# Editing a minibinder against an acyl-CoA thioesterase

The target is an acyl-CoA thioesterase from Halobacteriales, possibly a single domain: MSADTYTYTIDVRFRDLDPRSHANHAVYISYCEQAKAALFEEVLTVSLADAPTVVRSLDIEYERAVTLGDRIEVAIGVGHLGRTSYALEYDLGVEDERVATARTMSVRLDSEGTPEPLPDSWRERLGPYHDEA

The starting minibinder has 75 residues: MKYAVVITSNGFFEAFELIEDLANNPAEALEQAKAEMKGAGIPPFDGKRSRIRLHFFDTEEEARAFLEREKAKAQ

The two are predicted to dock like this:
């Protein structure tokens, strides 16, 4: 059974581009972060800025450059939903062609900086986006 | 998360970088790592396929151990 995906659209801005008219490597990571923030607001009903979560790793594969005028569709799924950790998987496309894919592993922390279990509300709300093994 | 290891590859080579002195605040640390990627010796994106792996660590010892393990896999 297929899991849902969360989608978010980003217009490439002039300030995203280097002088050679391409978004650099770090900017693609910022696109992922923007889409994650939207998912947190719309699906988890929390501000990512206030969420007690940290990225432990990020793996991104770049396939095509993006330029001014491109509209990026970011599709997010959940690749792992563990006790204290979760993985988000990103597919970035322009006009149905993939430009990049990414995966982050993140951990929820308590006020002392120690990993703590994901809330039941997060499991419930993220569950529809998680493919079963 | 005061340290990060960045591994960049394109199927023909791998480049390894250790980033030190990242902020303790996780969001700031990520922004610093992104800024280092823009300004460091990592080749700028030119539209060819490439991969970047970014890993954060609390100690230099952990970061260097990871880096050494990844370098060993590359050879």
């Amino acid at each position: 059974m297929s899991a849902d995906t969360y989608t978010y659209t980003i217009d490439v801005r002039f300030r995203d581009l280097d002088p050679r008219s391409h978004a650099n490597h770090a900017v693609y990571i910022s696109y992922c972060e923007q889409a994650k923030a939207a998912l947190f607001e719309e699906v988890l009903t929390v501000s990512l800025a206030d969420a007690p979560t940290v990225v432990r790793s990020l793996d991104i594969e770049y396939e095509r450059a993006v330029t001014l005028g491109d509209r990026i569709e970011v599709a997010i799924g959940v690749g792992h939903l563990g006790r204290t950790s979760y993985a988000l998987e990103y597919d970035l496309g322009v006009e149905d062609e993939r430009v990049a894919t990414a995966r982050t592993m993140s951990v929820r922390l308590d006020s002392e900086g120690t990993p703590e279990p994901l809330p039941d509300s997060w499991r419930e709300r993220l569950g529809p986006y998680h493919d079963e093994a | 998360m005061k340290y990060a290891v960045v591994i960049t590859s394109n199927g023909f080579f791998e480049a390894f970088e250790l980033i030190e002195d990242l902020a303790n605040n996780p969001a700031e640390a990520l922004e610093q790592a992104k800024a280092e990627m823009k300004g460091a010796g990592i080749p700028p994106f030119d539209g060819k396929r490439s991969r970047i792996r970014l890993h954060f660590f609390d100690t230099e010892e952990e970061a260097r151990a990871f880096l050494e393990r990844e370098k060993a896999k590359a050879q």

The target site combines a strand, Thr53 to Tyr62, a helix running through His25 to Glu33, and neighboring loops. The binder's third strand pairs with the target strand, while its first helix faces the target helix. All structures and binding effects here are computed estimates that only experiments could confirm.

## 1. Pro26Met/Pro44Tyr

What does Pro26Met/Pro44Tyr do in the binder's first helix and a loop? Predicted affinity stays about level. The pose shifts, and Met26 leaves target Val54 for a patch including Ile29, Val55 and Leu58, while Tyr44 only grazes target His25. Lost helix contacts may offset the gains, and the starting design stays.

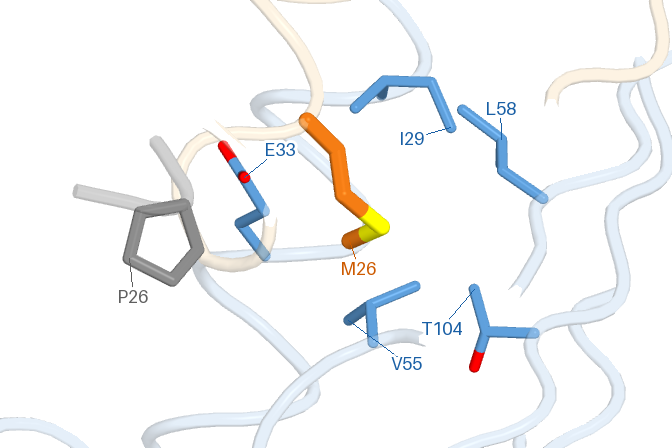
Pro26Met near target Ile29, Val55 and Leu58, with the old binder overlaid on the new pose (old side chain gray, new orange, target blue). Here and below, any dashes link polar atoms that lie close in one sampled model; the text goes by what most predictions agree on, which may be fewer bonds.

## 2. Leu54Ile/His55Phe

Does Leu54Ile/His55Phe matter on the pairing strand? It makes little difference in silico and is not kept. Position 54 still hydrogen-bonds to target Leu58 through its backbone, and position 55 still rests against target Ser57.

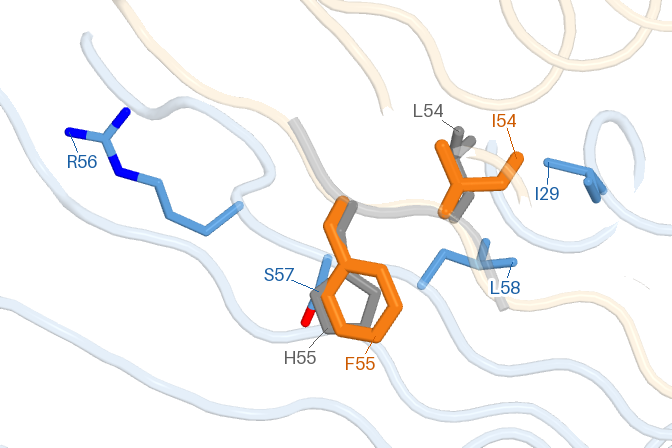
Leu54Ile/His55Phe beside target Ser57 and Leu58.

## 3. Arg51Gly/Ile52Ala

What if Arg51Gly/Ile52Ala shortens two strand side chains? Modelled binding is about unchanged, so the starting design remains. The salt bridge to target Asp59 and packing against target His25 and Tyr62 disappear, but the shifted pose adds hydrogen bonds elsewhere, perhaps compensating.

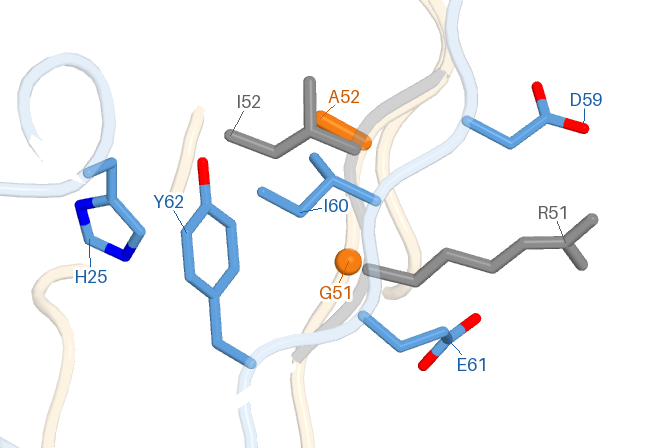
Arg51Gly/Ile52Ala with target His25, Asp59 and Tyr62.

## 4. Gly47Ile/Arg49Gly

How does Gly47Ile/Arg49Gly fare where a loop enters the pairing strand? Predicted affinity increases, making this the best design so far. Where glycine had no steady contact, Ile47 nestles against target Asn24, His25, Tyr28 and Tyr62. Position 49 trades a salt bridge with target Glu63 for a backbone hydrogen bond with Tyr62. Covering aromatic rings with a hydrophobic side chain plausibly helps, but the pose also shifts, and neither edit is tested alone.

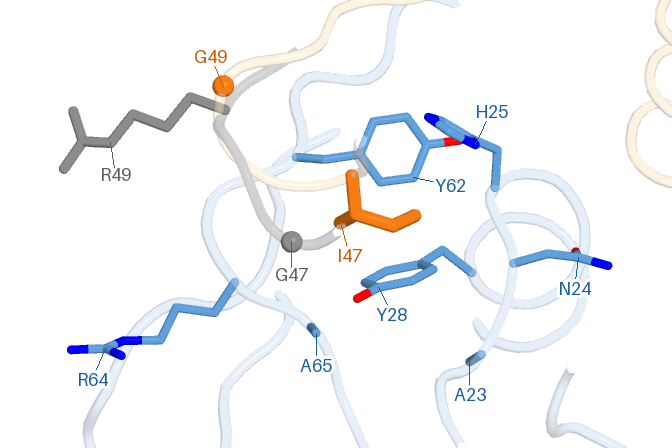
Gly47Ile/Arg49Gly with target His25, Tyr28 and Tyr62.

## 5. Asn25Phe/Arg51Tyr

What comes of adding aromatic rings through Asn25Phe/Arg51Tyr? The pair is predicted to impair binding. Binder loop position 25 loses its faint contact with target Glu33. Tyr51 still touches target Glu61 but cannot form arginine's salt bridges to Asp59 and Glu61. Hydrogen bonds to target Thr53 and Val55 also vanish, so the cause may be shared.

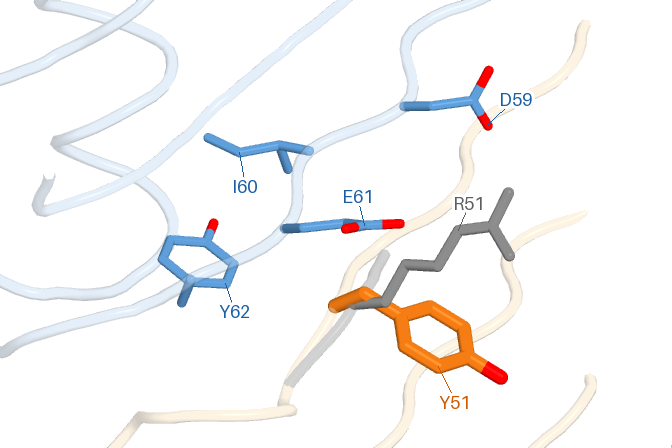
Arg51Tyr beside target Asp59 and Glu61.

## 6. Ile52Val/Leu54Ile

Does the conservative strand pair Ile52Val/Leu54Ile change anything? Computed affinity holds steady, and the edits are set aside. Valine reaches target His25 and Tyr62 as isoleucine does, and both positions retain their backbone pairing.

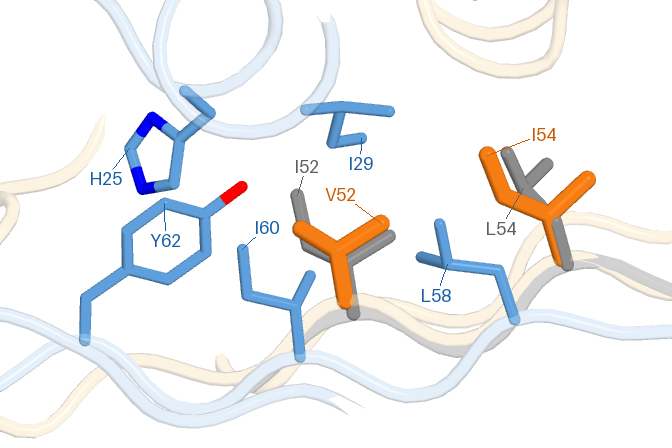
Ile52Val/Leu54Ile with target His25, Leu58 and Tyr62.

## 7. Phe45Pro/Lys48Glu

How does the binder's loop respond to Phe45Pro/Lys48Glu? This variant outperforms the best design so far in silico, and both edits carry forward. Pro45 replaces phenylalanine's packing against target His25 with a backbone hydrogen bond. Whereas lysine only brushed the target, Glu48 lies against target Glu63 and Arg64 and hydrogen-bonds to the Ala65 backbone. Proline may stiffen the loop while glutamate anchors it.

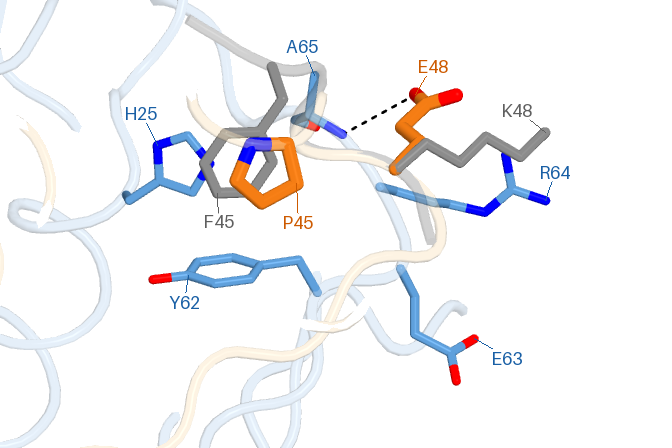
Phe45Pro/Lys48Glu with target His25, Arg64 and Ala65.

## 8. Ile52Thr/Leu54Ile

What happens when Ile52Thr/Leu54Ile puts a hydroxyl on the strand? Predicted affinity decreases. Backbone pairing survives, but position 52 loses contact with target His25 and Tyr62, and position 54 its packing against target Leu58. Since Leu54Ile was tolerated in earlier designs, polar threonine is the likelier cause, although alanine was also tolerated at 52 in a different pose.

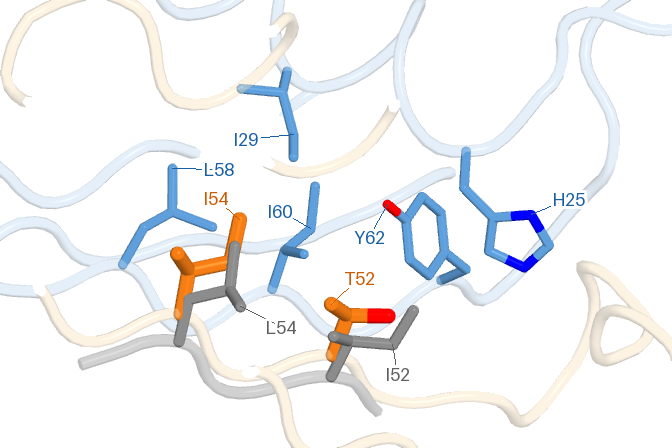
Ile52Thr/Leu54Ile near target His25, Leu58 and Tyr62.

## 9. Glu31Arg/Lys34Gln

Do the helix charges altered by Glu31Arg/Lys34Gln matter? Predicted binding hardly moves, and neither edit is kept. Arg31 touches target Ala26 as glutamate did. Gln34 loses lysine's hydrogen bond to target His25, possibly balanced by new packing elsewhere.

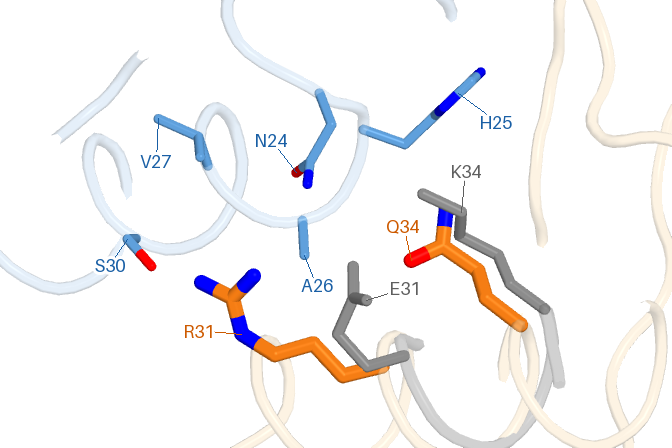
Glu31Arg/Lys34Gln near target His25 and Ala26.

## 10. Glu48Leu/Phe56Leu

What do the leucines of Glu48Leu/Phe56Leu bring? The design underperforms in silico. In the loop, Leu48 still meets target Arg64, but its side chain cannot hydrogen-bond to Ala65. On the strand, Leu56 keeps its backbone pairing but loses the ring's contacts with target Val55 and Arg56. Either loss could contribute.

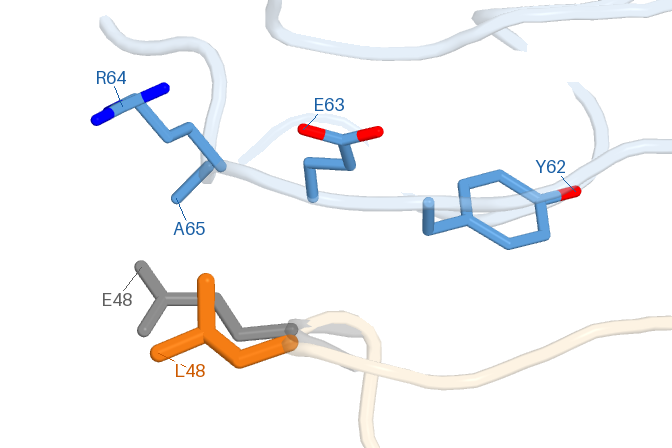
Glu48Leu beside target Arg64 and Ala65.

## 11. Asn25Gln/Pro45Val

Where do the loop edits Asn25Gln/Pro45Val lead? Predicted affinity decreases sharply. Binder position 25 remains marginal, while Val45 loses the hydrogen bond to target His25 and Ile47 parts from target Asn24 and His25. This suggests that proline's ring holds the loop in a useful shape.

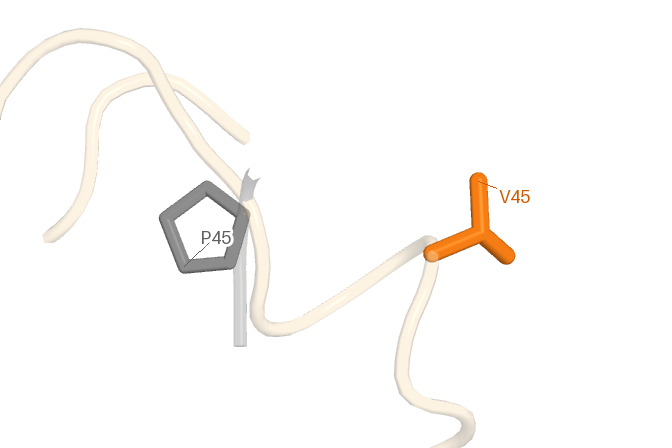
Pro45Val, with the old binder overlaid on the new pose and no target residue close enough to draw.

## 12. Ala23Gln/Asp46Asn

And if Ala23Gln/Asp46Asn places amides in the loops? The computed result is a tie, so the best design so far stands. Gln23 adds contact with target Val54 and, like alanine, bonds to the Val55 backbone. Position 46 only skims target His25 either way.

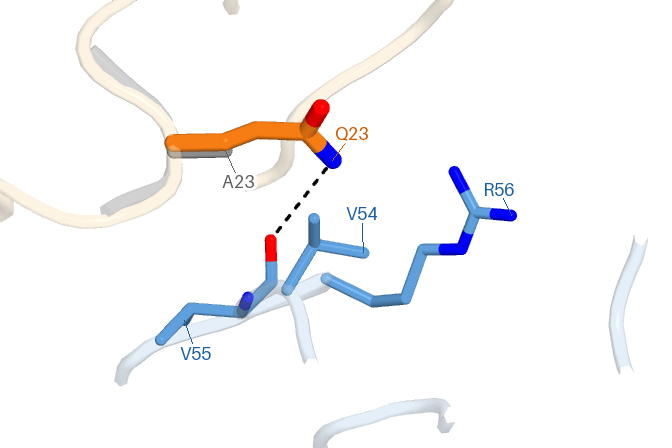
Ala23Gln beside target Val54 and Val55.

## 13. Glu48Lys/Leu54Tyr

What follows from Glu48Lys/Leu54Tyr, which restores a starting residue and enlarges another? It is predicted to impair binding severely. Tyr54 preserves leucine's contacts with target Leu58, but Lys48 loses its hold on target Arg64 and Ala65. Repulsion from that arginine may contribute, though tyrosine's part cannot be separated.

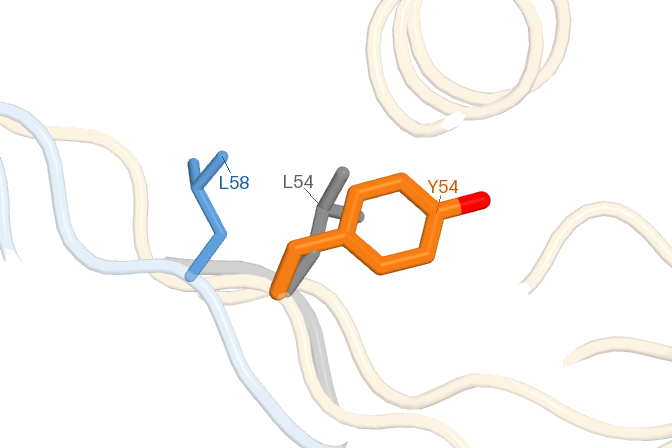
Leu54Tyr beside target Leu58.

## 14. Glu48Met/Leu54Phe

How do the nonpolar side chains of Glu48Met/Leu54Phe compare? They underperform the best design so far by a wide margin in silico. Met48 lacks the hydrogen bond to target Ala65, and Phe54 retains only backbone pairing with target Leu58. Every replacement of Glu48 loses that Ala65 bond, hinting that more than charge repulsion is involved.

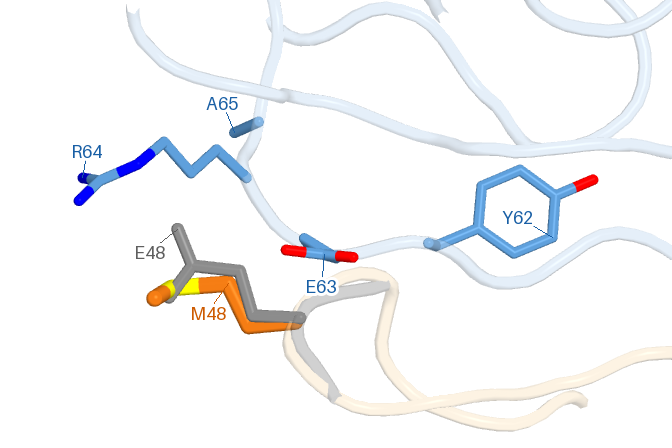
Glu48Met near target Glu63, Arg64 and Ala65.

## 15. Ile47Phe/Ile52Lys

What does Ile47Phe/Ile52Lys do at the target's aromatic patch? Predicted affinity decreases greatly. Both positions still touch target His25 and Tyr62, but the pose shifts and hydrogen bonds to target Thr53 and Val55 are lost. A bulkier ring, a charge in a largely nonpolar spot, or both may displace the binder.

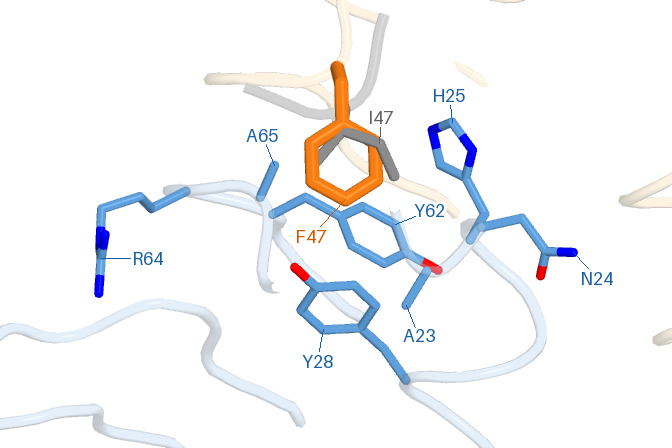
Ile47Phe with target His25, Tyr28 and Tyr62.

## 16. Asn24Phe/Ile47Trp

What is the effect of larger loop residues in Asn24Phe/Ile47Trp? They are predicted to impair binding. Trp47 extends its reach to target Ala23 and Ala65, yet Glu48 loses its packing against target Glu63 and Arg64. Phe24 touches target Thr53 without asparagine's hydrogen bond. The extra contact apparently fails to repay these losses.

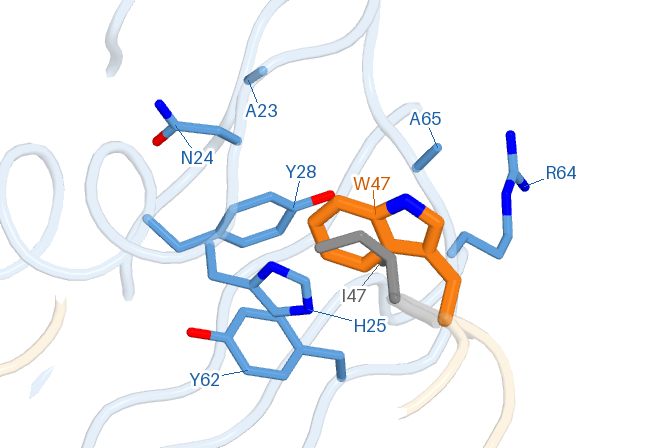
Ile47Trp among target Ala23, Tyr28, Tyr62 and Ala65.

## 17. Glu31Gln/Arg51Gln

Does removing two charges with Glu31Gln/Arg51Gln register? Modelled affinity is much the same, and the edits are not adopted. Gln31 keeps the helix contact with target Ala26. Gln51 touches target Asp59 and Glu61 and hydrogen-bonds to Asp59, suggesting that a neutral donor can stand in for the salt bridges.

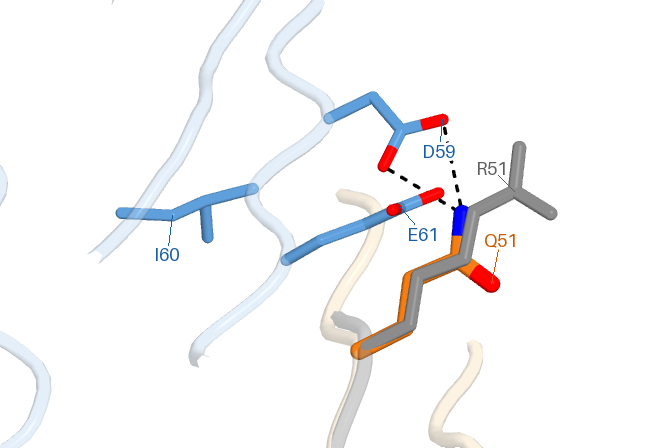
Arg51Gln beside target Asp59 and Glu61.

## 18. Arg51Leu/Leu54Phe

How does a more hydrophobic strand, Arg51Leu/Leu54Phe, behave? It underperforms in silico. Phe54 maintains the contacts with target Leu58, while Leu51 touches target Glu61 but offers neither it nor Asp59 a polar partner. That may be the cost, although Phe54 could contribute too.

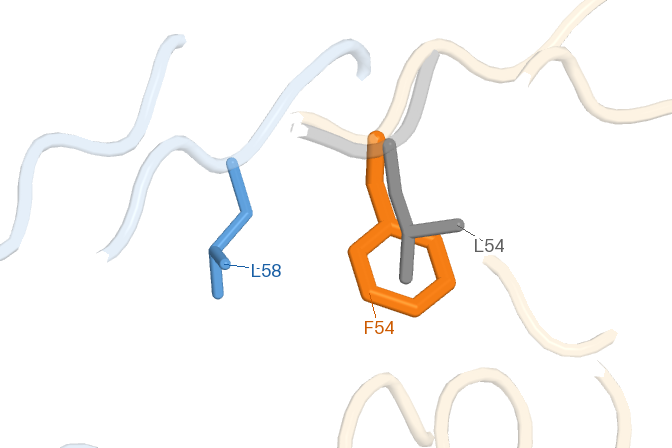
Leu54Phe beside target Leu58.

## What this target wants

The overall best design comes from step 7. It carries Phe45Pro/Gly47Ile/Lys48Glu/Arg49Gly, has a confidently modelled interface and is predicted to improve binding over the start.

Its sequence is: MKYAVVITSNGFFEAFELIEDLANNPAEALEQAKAEMKGAGIPPPDIEGSRIRLHFFDTEEEARAFLEREKAKAQ

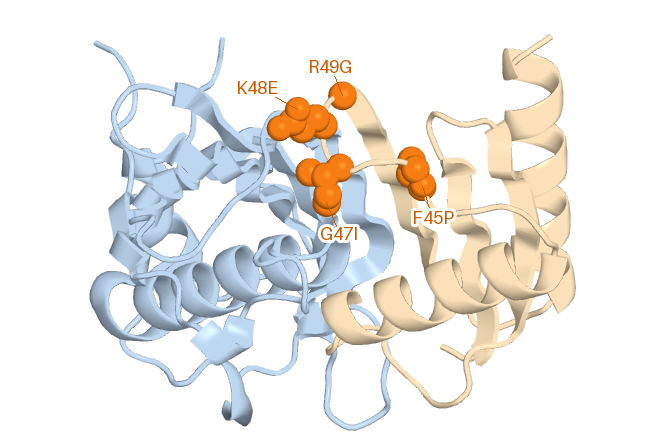
The final complex, with the target pale blue, the binder pale orange and the changed side chains as orange spheres.

The predictions favor a binder strand, positions 49 to 56, that pairs with the backbone of target Arg56, Leu58, Ile60 and Tyr62. Along it, they favor arginine or glutamine at 51 facing the target's acidic residues, isoleucine or valine at 52, and retaining Leu54 and Phe56. Binder Ala23 and Asn24 add hydrogen bonds at one end of the target strand, while helix positions 31 and 34 appear more permissive.

At the other end, the favored arrangement has Pro45 bonding to target His25, Ile47 covering target Tyr28 and Tyr62, Glu48 bonding to target Ala65, and Gly49 extending the pairing. Because edits came in pairs, individual preferences remain inferences. With that caveat, the predictions argue against replacing Pro45 or Glu48, aromatic residues at 47 or 54, leucine or tyrosine at 51, and polar or charged side chains at 52.